The target is the bacteriophage CI repressor C-terminal domain-containing protein from Vibrio.

Target sequence: MMGIEHDGTTFIVDKEVHQAVSGTYLVDMDGLLSLNDIQRLPGKKLAISFNGSTLTVEEDEVRVVGRVALVMEKK

Starting binder sequence: PSAREIMEAVIRRRAREDGASRGVVEVRLMDPRFPGAIFDVAWRLAPSGRLTIVPQLPPGPTDYQRRAFRALLRLLQ

Predicted structure:
């Protein structure tokens, strides 16, 4: 597991789970980290969800860091 | 490192930066069996440096909450 902090939030991420089963993943897009639901599509493509919108990208156009196991915030 | 070790390291660092000896963090379990499961985790840092973490199950829990809590405890083993 690894911990990634962003804007006071800590994401605890399993880096060994980056094969595309459905789930919430930490995605790095040109240094910008986000949490996105991801599904694998035929033809080495990924469907990435953005709060009701879906973007289809080539699998190698984004870096999937790993599957998020916990999200932790200071209360 | 384990999920527990990561959580403890972050809590300990922030506690020392803030000069705090106790607090609460909110934890969202990202297990697809339990969408939306959120728990408070109370923590206390002794003067010795010993950190104690206590995940909290709300009073009057539903069966859904009990099962999600067990999954959280298992993940933090």
């Amino acid at each position: 597991m690894m911990g990634i902090e962003h804007d006071g939030t800590t994401f605890i991420v399993d880096k060994e789970v980056h094969q595309a089963v459905s789930g919430t993943y930490l995605v790095d897009m040109d240094g910008l980290l986000s949490l996105n639901d991801i599904q694998r599509l035929p033809g080495k493509k990924l469907a990435i969800s953005f709060n009701g919108s879906t973007l289809t990208v080539e699998e190698d156009e984004v870096r999937v860091v790993g599957r998020v196991a916990l999200v932790m915030e200071k209360k | 490192p384990s999920a527990r070790e990561i959580m403890e390291a972050v809590i300990r660092r922030r506690a020392r930066e803030d000069g705090a000896s106790r607090g609460v963090v909110e934890v969202r379990l990202m297990d697809p069996r339990f969408p939306g499961a959120i728990f408070d985790v109370a923590w206390r840092l002794a003067p010795s440096g010993r950190l104690t973490i206590v995940p909290q199950l709300p009073p009057g829990p539903t069966d859904y909450q009990r099962r999600a809590f067990r999954a959280l405890l298992r993940l933090l083993q």

Nothing here was tested in the lab: the structures are computed, and each effect was called from how favorably a structure prediction model rated the interface.

## Variant 1: L29S/M30K

This variant joined two neighboring mutations, L29S at the end of the binder's strand 1 and M30K in the loop just after it. By the model, it was far less likely to bind than the starting design, which stayed the running best. Met30 had lain against the target's Thr24, Val68, Ala69, Leu70 and Val71, with a backbone hydrogen bond to Ala69, while Leu29 made only light contact. The mutant was not placed reliably enough for its contacts to be read. A charged lysine probably suits this largely hydrophobic patch poorly, though the serine may have contributed.

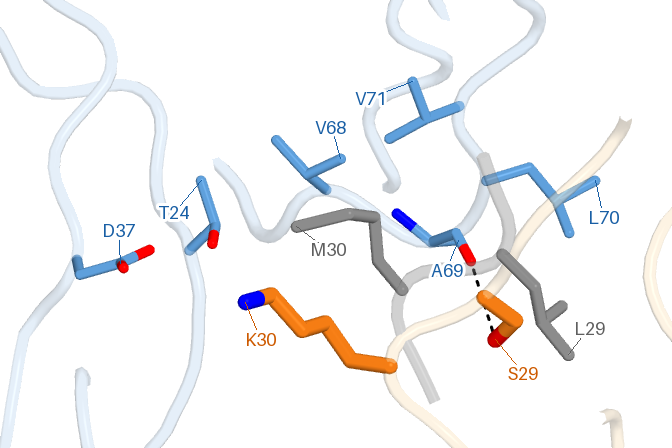
M30K and L29S near target residues Thr24, Val68, Ala69, Leu70 and Val71, with the old side chains in gray, the new ones in orange and the target in blue. Here and below, any dashes link polar atoms that lie close in one sampled model; some don't hold up in repeat predictions, and the text doesn't count them.

## Variant 2: I6N/M30Y

I6N, in helix 1, was paired with M30Y. The model rated this variant about as likely to bind as the running best, so neither mutation was kept. Asn6 still touched the target's Met1, Met2 and Ile12, and added hydrogen bonds to the backbone of Met1 and Gly3. Tyr30 kept all of the methionine's contacts and reached Leu35 as well. Tyrosine is large and mostly nonpolar, which may be why it could stand in for methionine here.

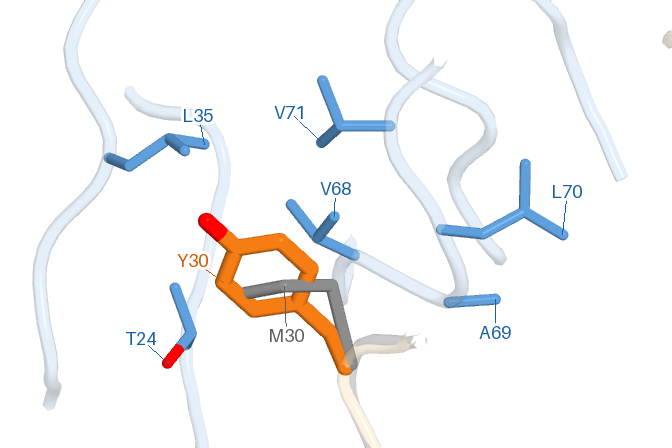
M30Y near target residues Thr24, Leu35, Val68, Ala69, Leu70 and Val71.

## Variant 3: I6K/L29I

Here the mutations were I6K in helix 1 and L29I in strand 1. The variant was less likely to bind, by the model, and the starting design remained the running best. Lys6 touched the same three target residues as isoleucine had, and Ile29 gained a firmer contact with Leu70. Elsewhere, Val24 lost its backbone hydrogen bond with the target's Lys75. One plausible reason for the drop is the lysine's charge, set among hydrophobic Met1, Met2 and Ile12, but the pairing leaves this unproven.

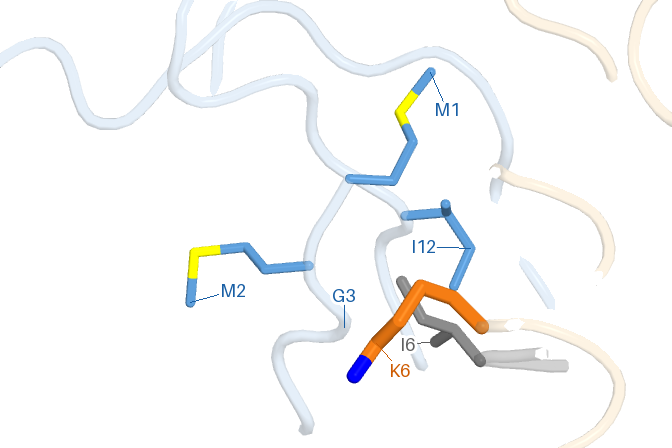
I6K near target residues Met1, Met2, Gly3 and Ile12.

## Variant 4: A3Q/L29E

A3Q, near the start of helix 1, came with L29E. Together they left predicted binding essentially unchanged, and the running best stood. Gln3 made fuller contact with the target's Met1 and Ile12 and also reached Leu70. Glu29 touched Ala69 and Leu70 as lightly as leucine had. Met30 lost Thr24 and Leu72 lost Leu70, so gains and losses may have offset each other.

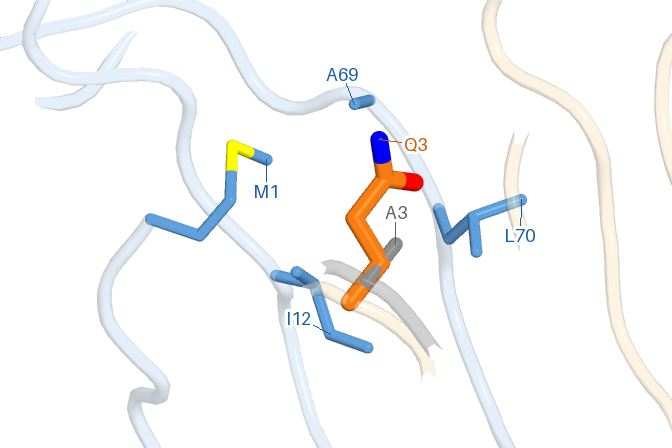
A3Q near target residues Met1, Ile12, Ala69 and Leu70.

## Variant 5: V10A/V24F

This variant trimmed a helix 1 side chain with V10A and enlarged one in strand 1 with V24F. By the model, it was no more and no less likely to bind, and the running best was unchanged. Ala10 exchanged contact with the target's Met72 for contact with Thr10. Phe24 kept both its backbone hydrogen bond and its side-chain contact with Lys75. Neither change in size seems to have mattered much, at least in combination.

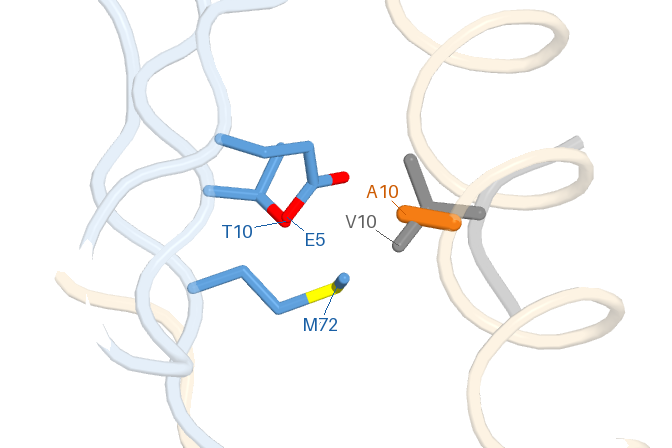
V10A near target residues Glu5, Thr10 and Met72.

## Variant 6: R13A/L29V

R13A removed a charged side chain from helix 1, and L29V shortened the one at the end of strand 1. The model saw no real difference in the likelihood of binding, so the starting design was still the running best. Arg13 had formed a salt bridge with the target's Glu5, which alanine cannot do. Arg14 also paired with Glu5, and may have covered the loss. Val29 kept the same light contact with Ala69 and Leu70.

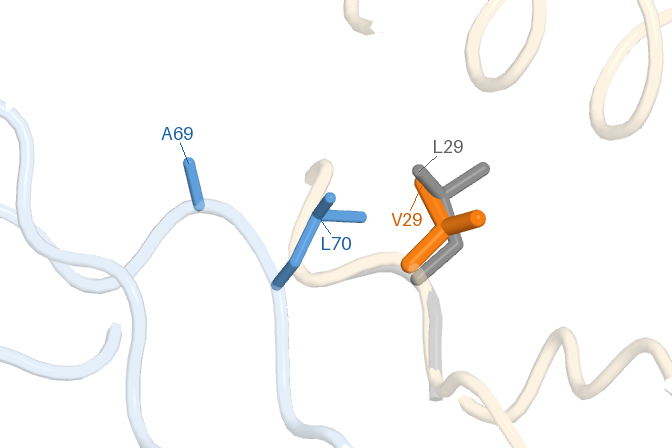
L29V near target residues Ala69 and Leu70.

## Variant 7: P1Q/I38R

P1Q changed the binder's first residue, and I38R changed a strand 2 residue that had no steady contact with the target. This variant was more likely to bind, by the model, and became the running best, so both mutations were carried forward. Gln1 kept proline's backbone hydrogen bond with the target's Met1. Arg38 formed a new salt bridge with Glu73, a match of opposite charges that may account for some of the gain. Nearby contacts also shifted: Arg14 gave up Glu5 for a hydrogen bond to the backbone of Glu73, and Asp18 switched from Lys74 to Lys75.

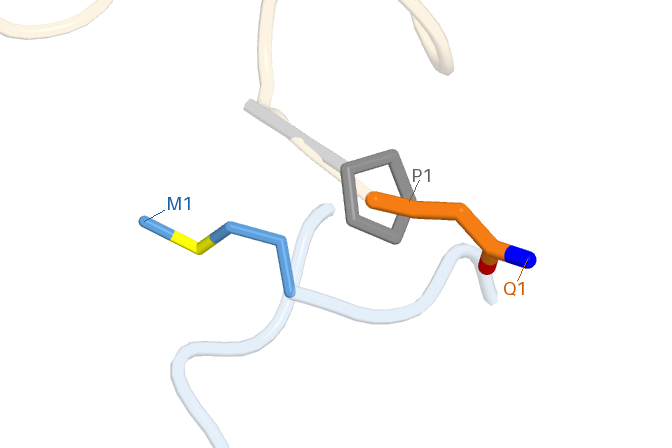
P1Q near target residue Met1.

## Variant 8: I11F/M30Q

Built on the new running best, this variant combined I11F in helix 1 with M30Q. It was about as likely to bind, by the model, and was not adopted. Phe11 made firmer contact with the target's Met72. Gln30 kept every contact of Met30, including those with Val68, Ala69, Leu70 and Val71. Glutamine is polar but uncharged and similar in length to methionine, which may explain why it was tolerated.

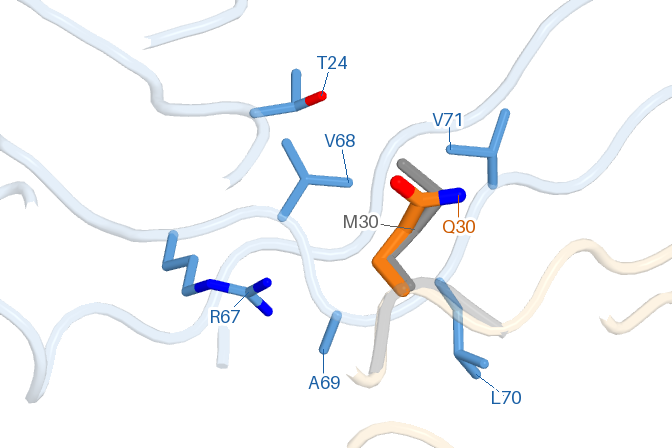
M30Q near target residues Thr24, Arg67, Val68, Ala69, Leu70 and Val71.

## Variant 9: D18E/L75V

D18E lengthened an acidic side chain in helix 1, while L75V shortened a hydrophobic one in helix 2. The variant was less likely to bind, by the model, and the running best held. Glu18 lost aspartate's salt bridge with the target's Lys75, keeping only a glancing contact. Val75 still met Leu70 but no longer Ala69. Valine's smaller size may have cost some hydrophobic cover, but either mutation could be responsible.

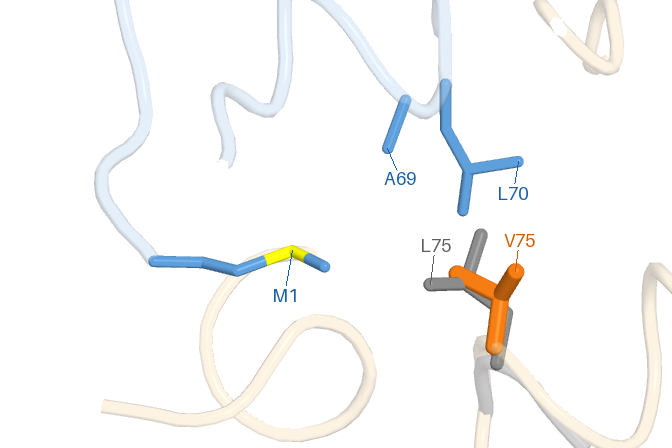
L75V near target residues Met1, Ala69 and Leu70.

## Variant 10: I6F/R28L

I6F placed an aromatic ring in helix 1, and R28L replaced a charged strand 1 side chain with a hydrophobic one. By the model, binding became less likely, and neither mutation was kept. Phe6 stayed against the target's Met1, Met2 and Gly3 but lost Ile12. Leu28 held its backbone hydrogen bond with Val71, yet lost its side-chain contacts with Val71 and Glu73. Leucine has no charge to pair with Glu73, which may have contributed, though the change at position 6 could matter as much.

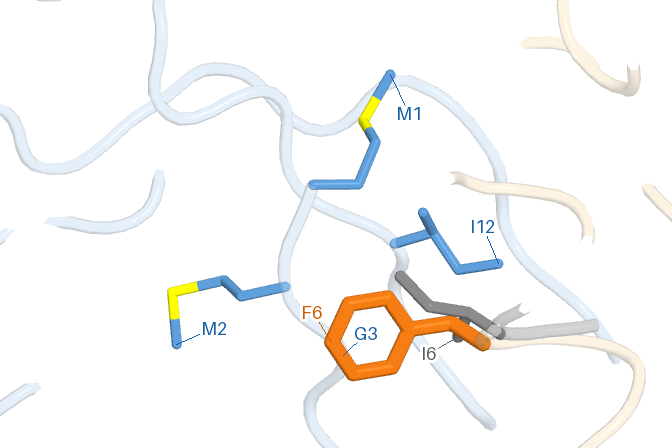
I6F near target residues Met1, Met2, Gly3 and Ile12.

## Variant 11: Q1M/M30A

The mutations here were Q1M at the binder's first residue and M30A in the loop. The model made this variant less likely to bind than the running best, which was retained. The binder's new Met1 kept its backbone hydrogen bond with the target's own Met1. Ala30 still touched Val68 and Ala69, but lost Leu70, Val71 and a backbone hydrogen bond to Arg67. Alanine is probably too small to cover this patch.

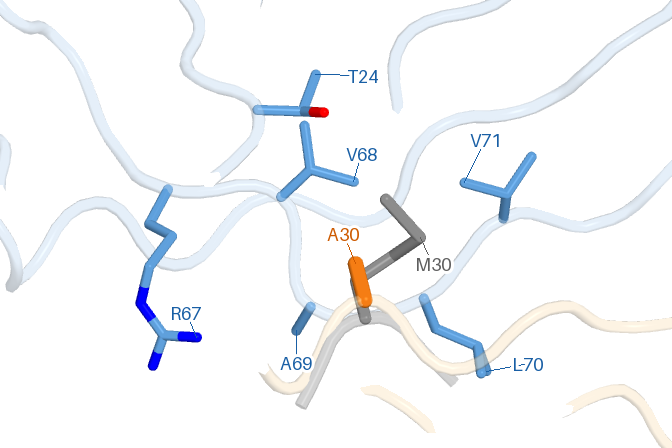
M30A near target residues Thr24, Arg67, Val68, Ala69, Leu70 and Val71.

## Variant 12: M7A/R14I

Both mutations, M7A and R14I, fell in helix 1. The result was less likely to bind, by the model, and the running best did not change. Ala7 still touched the target's Met72. Arg14 had made hydrogen bonds to the backbone of Gly8 and Glu73; Ile14 lost these and lay against Lys74 instead. A hydrophobic side chain beside a charged lysine is a weak match, but the smaller residue at position 7 may also have hurt.

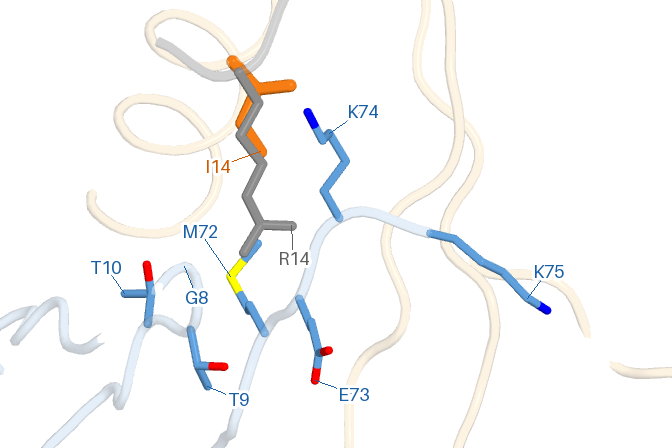
R14I near target residues Gly8, Thr9, Thr10, Met72, Glu73, Lys74 and Lys75.

## Variant 13: A3V/R14P

A3V and R14P were also both in helix 1. Predicted binding was again less likely than for the running best, and neither mutation went forward. Val3 made fuller contact with the target's Met1 and Ile12. Pro14 lost the hydrogen bonds to the backbone of Gly8 and Glu73 and only grazed Lys74. Proline fits poorly within helices, so it may have disturbed the binder itself as well as the contacts.

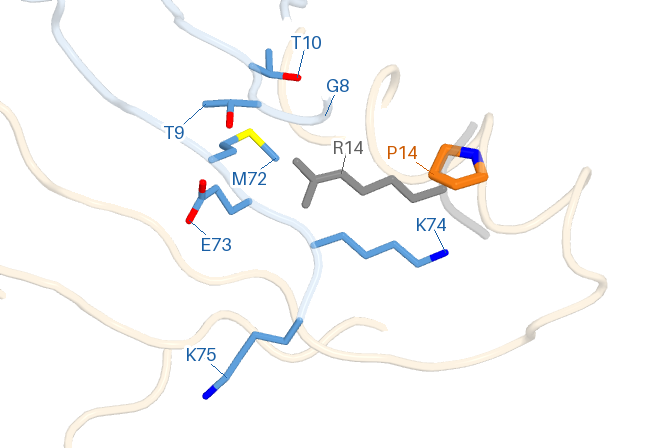
R14P near target residues Gly8, Thr9, Thr10, Met72, Glu73, Lys74 and Lys75.

## Variant 14: R28M/L72A

R28M in strand 1 was joined by L72A in helix 2. The model judged the variant about equal to the running best, which therefore stayed. Met28 kept its backbone hydrogen bond and side-chain contact with the target's Val71 but lost the salt bridge with Glu73. Ala72 no longer reached Leu70. Arg14, meanwhile, gained a salt bridge with Glu5 and a hydrogen bond to Thr10, which may have made up for these losses.

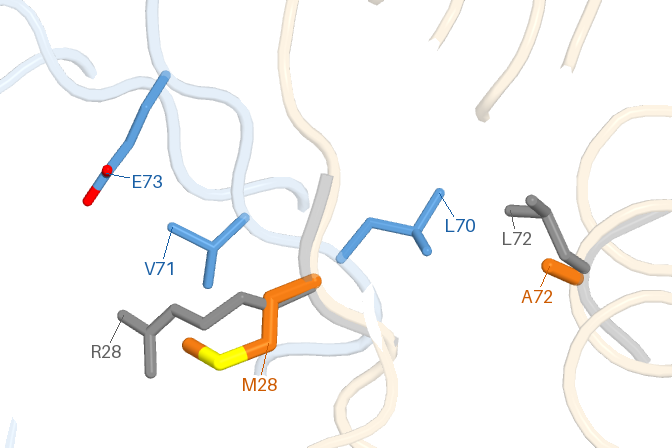
R28M and L72A near target residues Leu70, Val71 and Glu73.

## Variant 15: R14T/M30Q

This variant put R14T in helix 1 together with M30Q in the loop. It was neither more nor less likely to bind in any meaningful way, by the model, and the running best was kept. Thr14 lost arginine's hydrogen bonds and only lightly touched the target's Lys74, while Gln30 again preserved all of methionine's contacts. Val24 recovered a backbone hydrogen bond with Lys75, which may have helped to offset the loss at position 14.

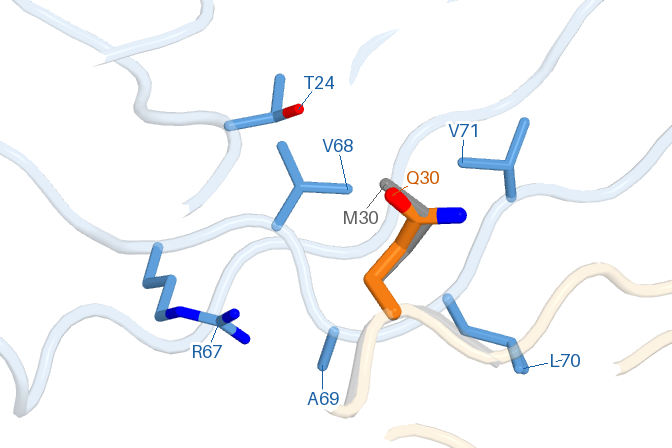
M30Q, in the variant with R14T, near target residues Thr24, Arg67, Val68, Ala69, Leu70 and Val71.

## Variant 16: Q1K/M7K

Q1K and M7K introduced two lysines, one at the binder's first residue and one in helix 1. By the model, the variant was far less likely to bind, and the running best remained in place. Lys1 kept the backbone hydrogen bond with the target's Met1, and Lys7 still lay against Met72, so the listed contacts alone do not explain so large a drop. The likeliest reason is a positive charge pressed against hydrophobic Met72, though Q1K cannot be excluded.

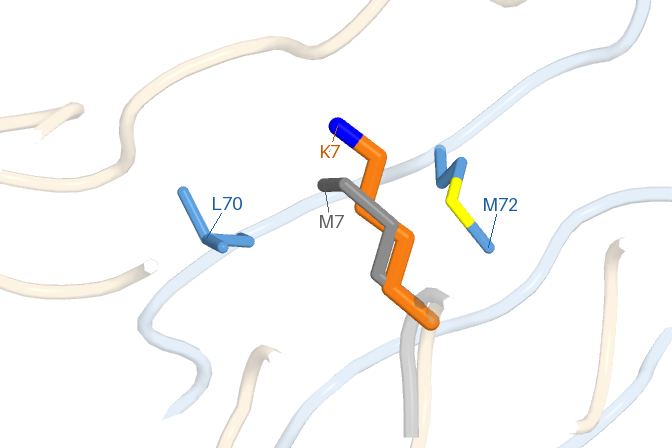
M7K near target residues Leu70 and Met72.

## Variant 17: R14S/M30W

R14S shortened a helix 1 side chain, and M30W put the bulkiest one in the loop. The variant was less likely to bind, by the model, and was not adopted. Ser14 lost the hydrogen bonds to the backbone of Gly8 and Glu73. Trp30 added the target's Thr24 and Leu35 to its contacts but lost the backbone hydrogen bond to Arg67. Tryptophan may simply be too large here, but the two mutations cannot be separated.

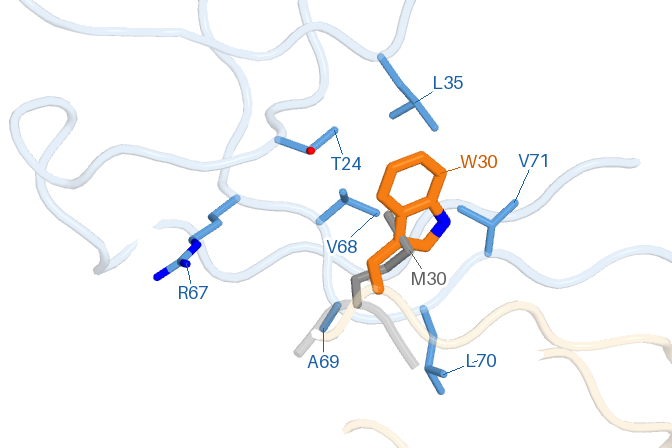
M30W near target residues Thr24, Leu35, Arg67, Val68, Ala69, Leu70 and Val71.

## Variant 18: V54R/Q65D

V54R in strand 3 and Q65D in helix 2 both lay away from the target. The variant was more likely to bind, by the model, and became the running best, with both mutations kept. Neither position had a steady contact with the target before or after, so the contacts do not explain the gain.

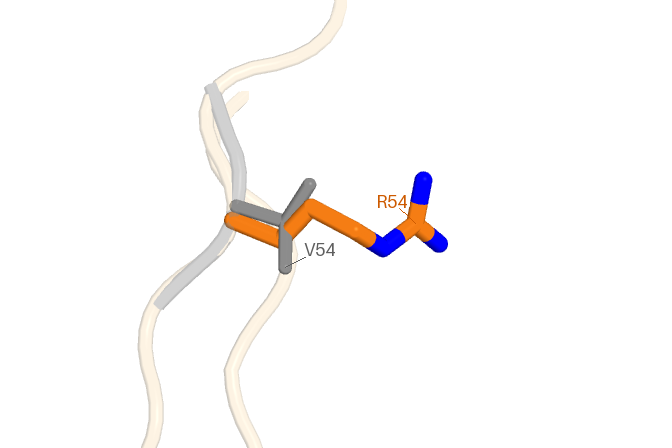
V54R, with no target residue close enough to be drawn.

## The final design

The last variant was the best overall. It carries P1Q, I38R, V54R and Q65D and, by the model, is far more likely to bind than the starting design.

Final binder sequence: QSAREIMEAVIRRRAREDGASRGVVEVRLMDPRFPGARFDVAWRLAPSGRLTIRPQLPPGPTDYDRRAFRALLRLLQ

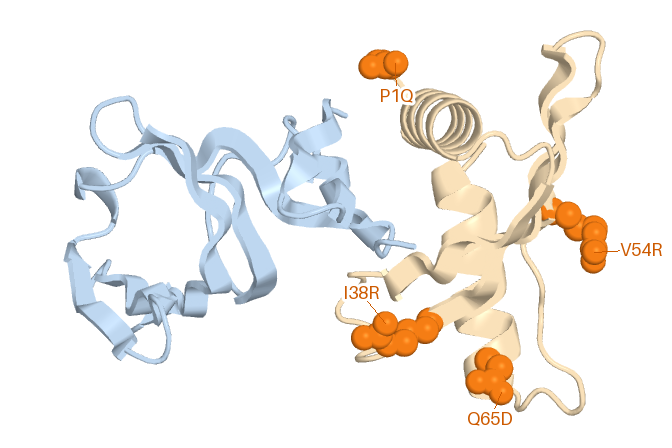
The whole final complex, with the target in pale blue, the binder in pale orange and the side chains that differ from the start as orange spheres.

## What this target wants from a binder

The predictions favor a binder strand paired with the target's Ala69 to Glu73 through backbone hydrogen bonds, here from Glu26, Arg28 and Met30. Position 30 needs a side chain long enough to cover Val68 to Val71: methionine, glutamine and tyrosine all served, while alanine, lysine and tryptophan appeared only in weaker variants.

Helix 1 supplies the hydrophobic contacts. Isoleucine at position 6 suits Met1, Met2 and Ile12; asparagine was tolerated, but lysine and phenylalanine came with losses. Methionine at position 7 suits Met72, and lysine there is best avoided. In helix 2, leucine at position 75 covers Ala69 and Leu70, whereas leucine at position 72 seems less critical.

Charge helps at the edges. Arginine at position 38 can pair with the target's Glu73, and aspartate at position 18 with Lys74 or Lys75. Arginine at position 14 is a sound choice, but threonine was tolerated; isoleucine, proline and serine coincided with losses. The salt bridges from positions 13 and 28 look dispensable, since alanine and methionine, respectively, were tolerated there.

Most of these mutations were made in pairs, so the lessons are leanings rather than rules. The clearest caution is against placing lysine on the hydrophobic surface: all three variants that did so were predicted to bind less well, two of them by a wide margin. The gain from positions 54 and 65 shows that changes away from the interface can matter too, for reasons the contacts do not reveal.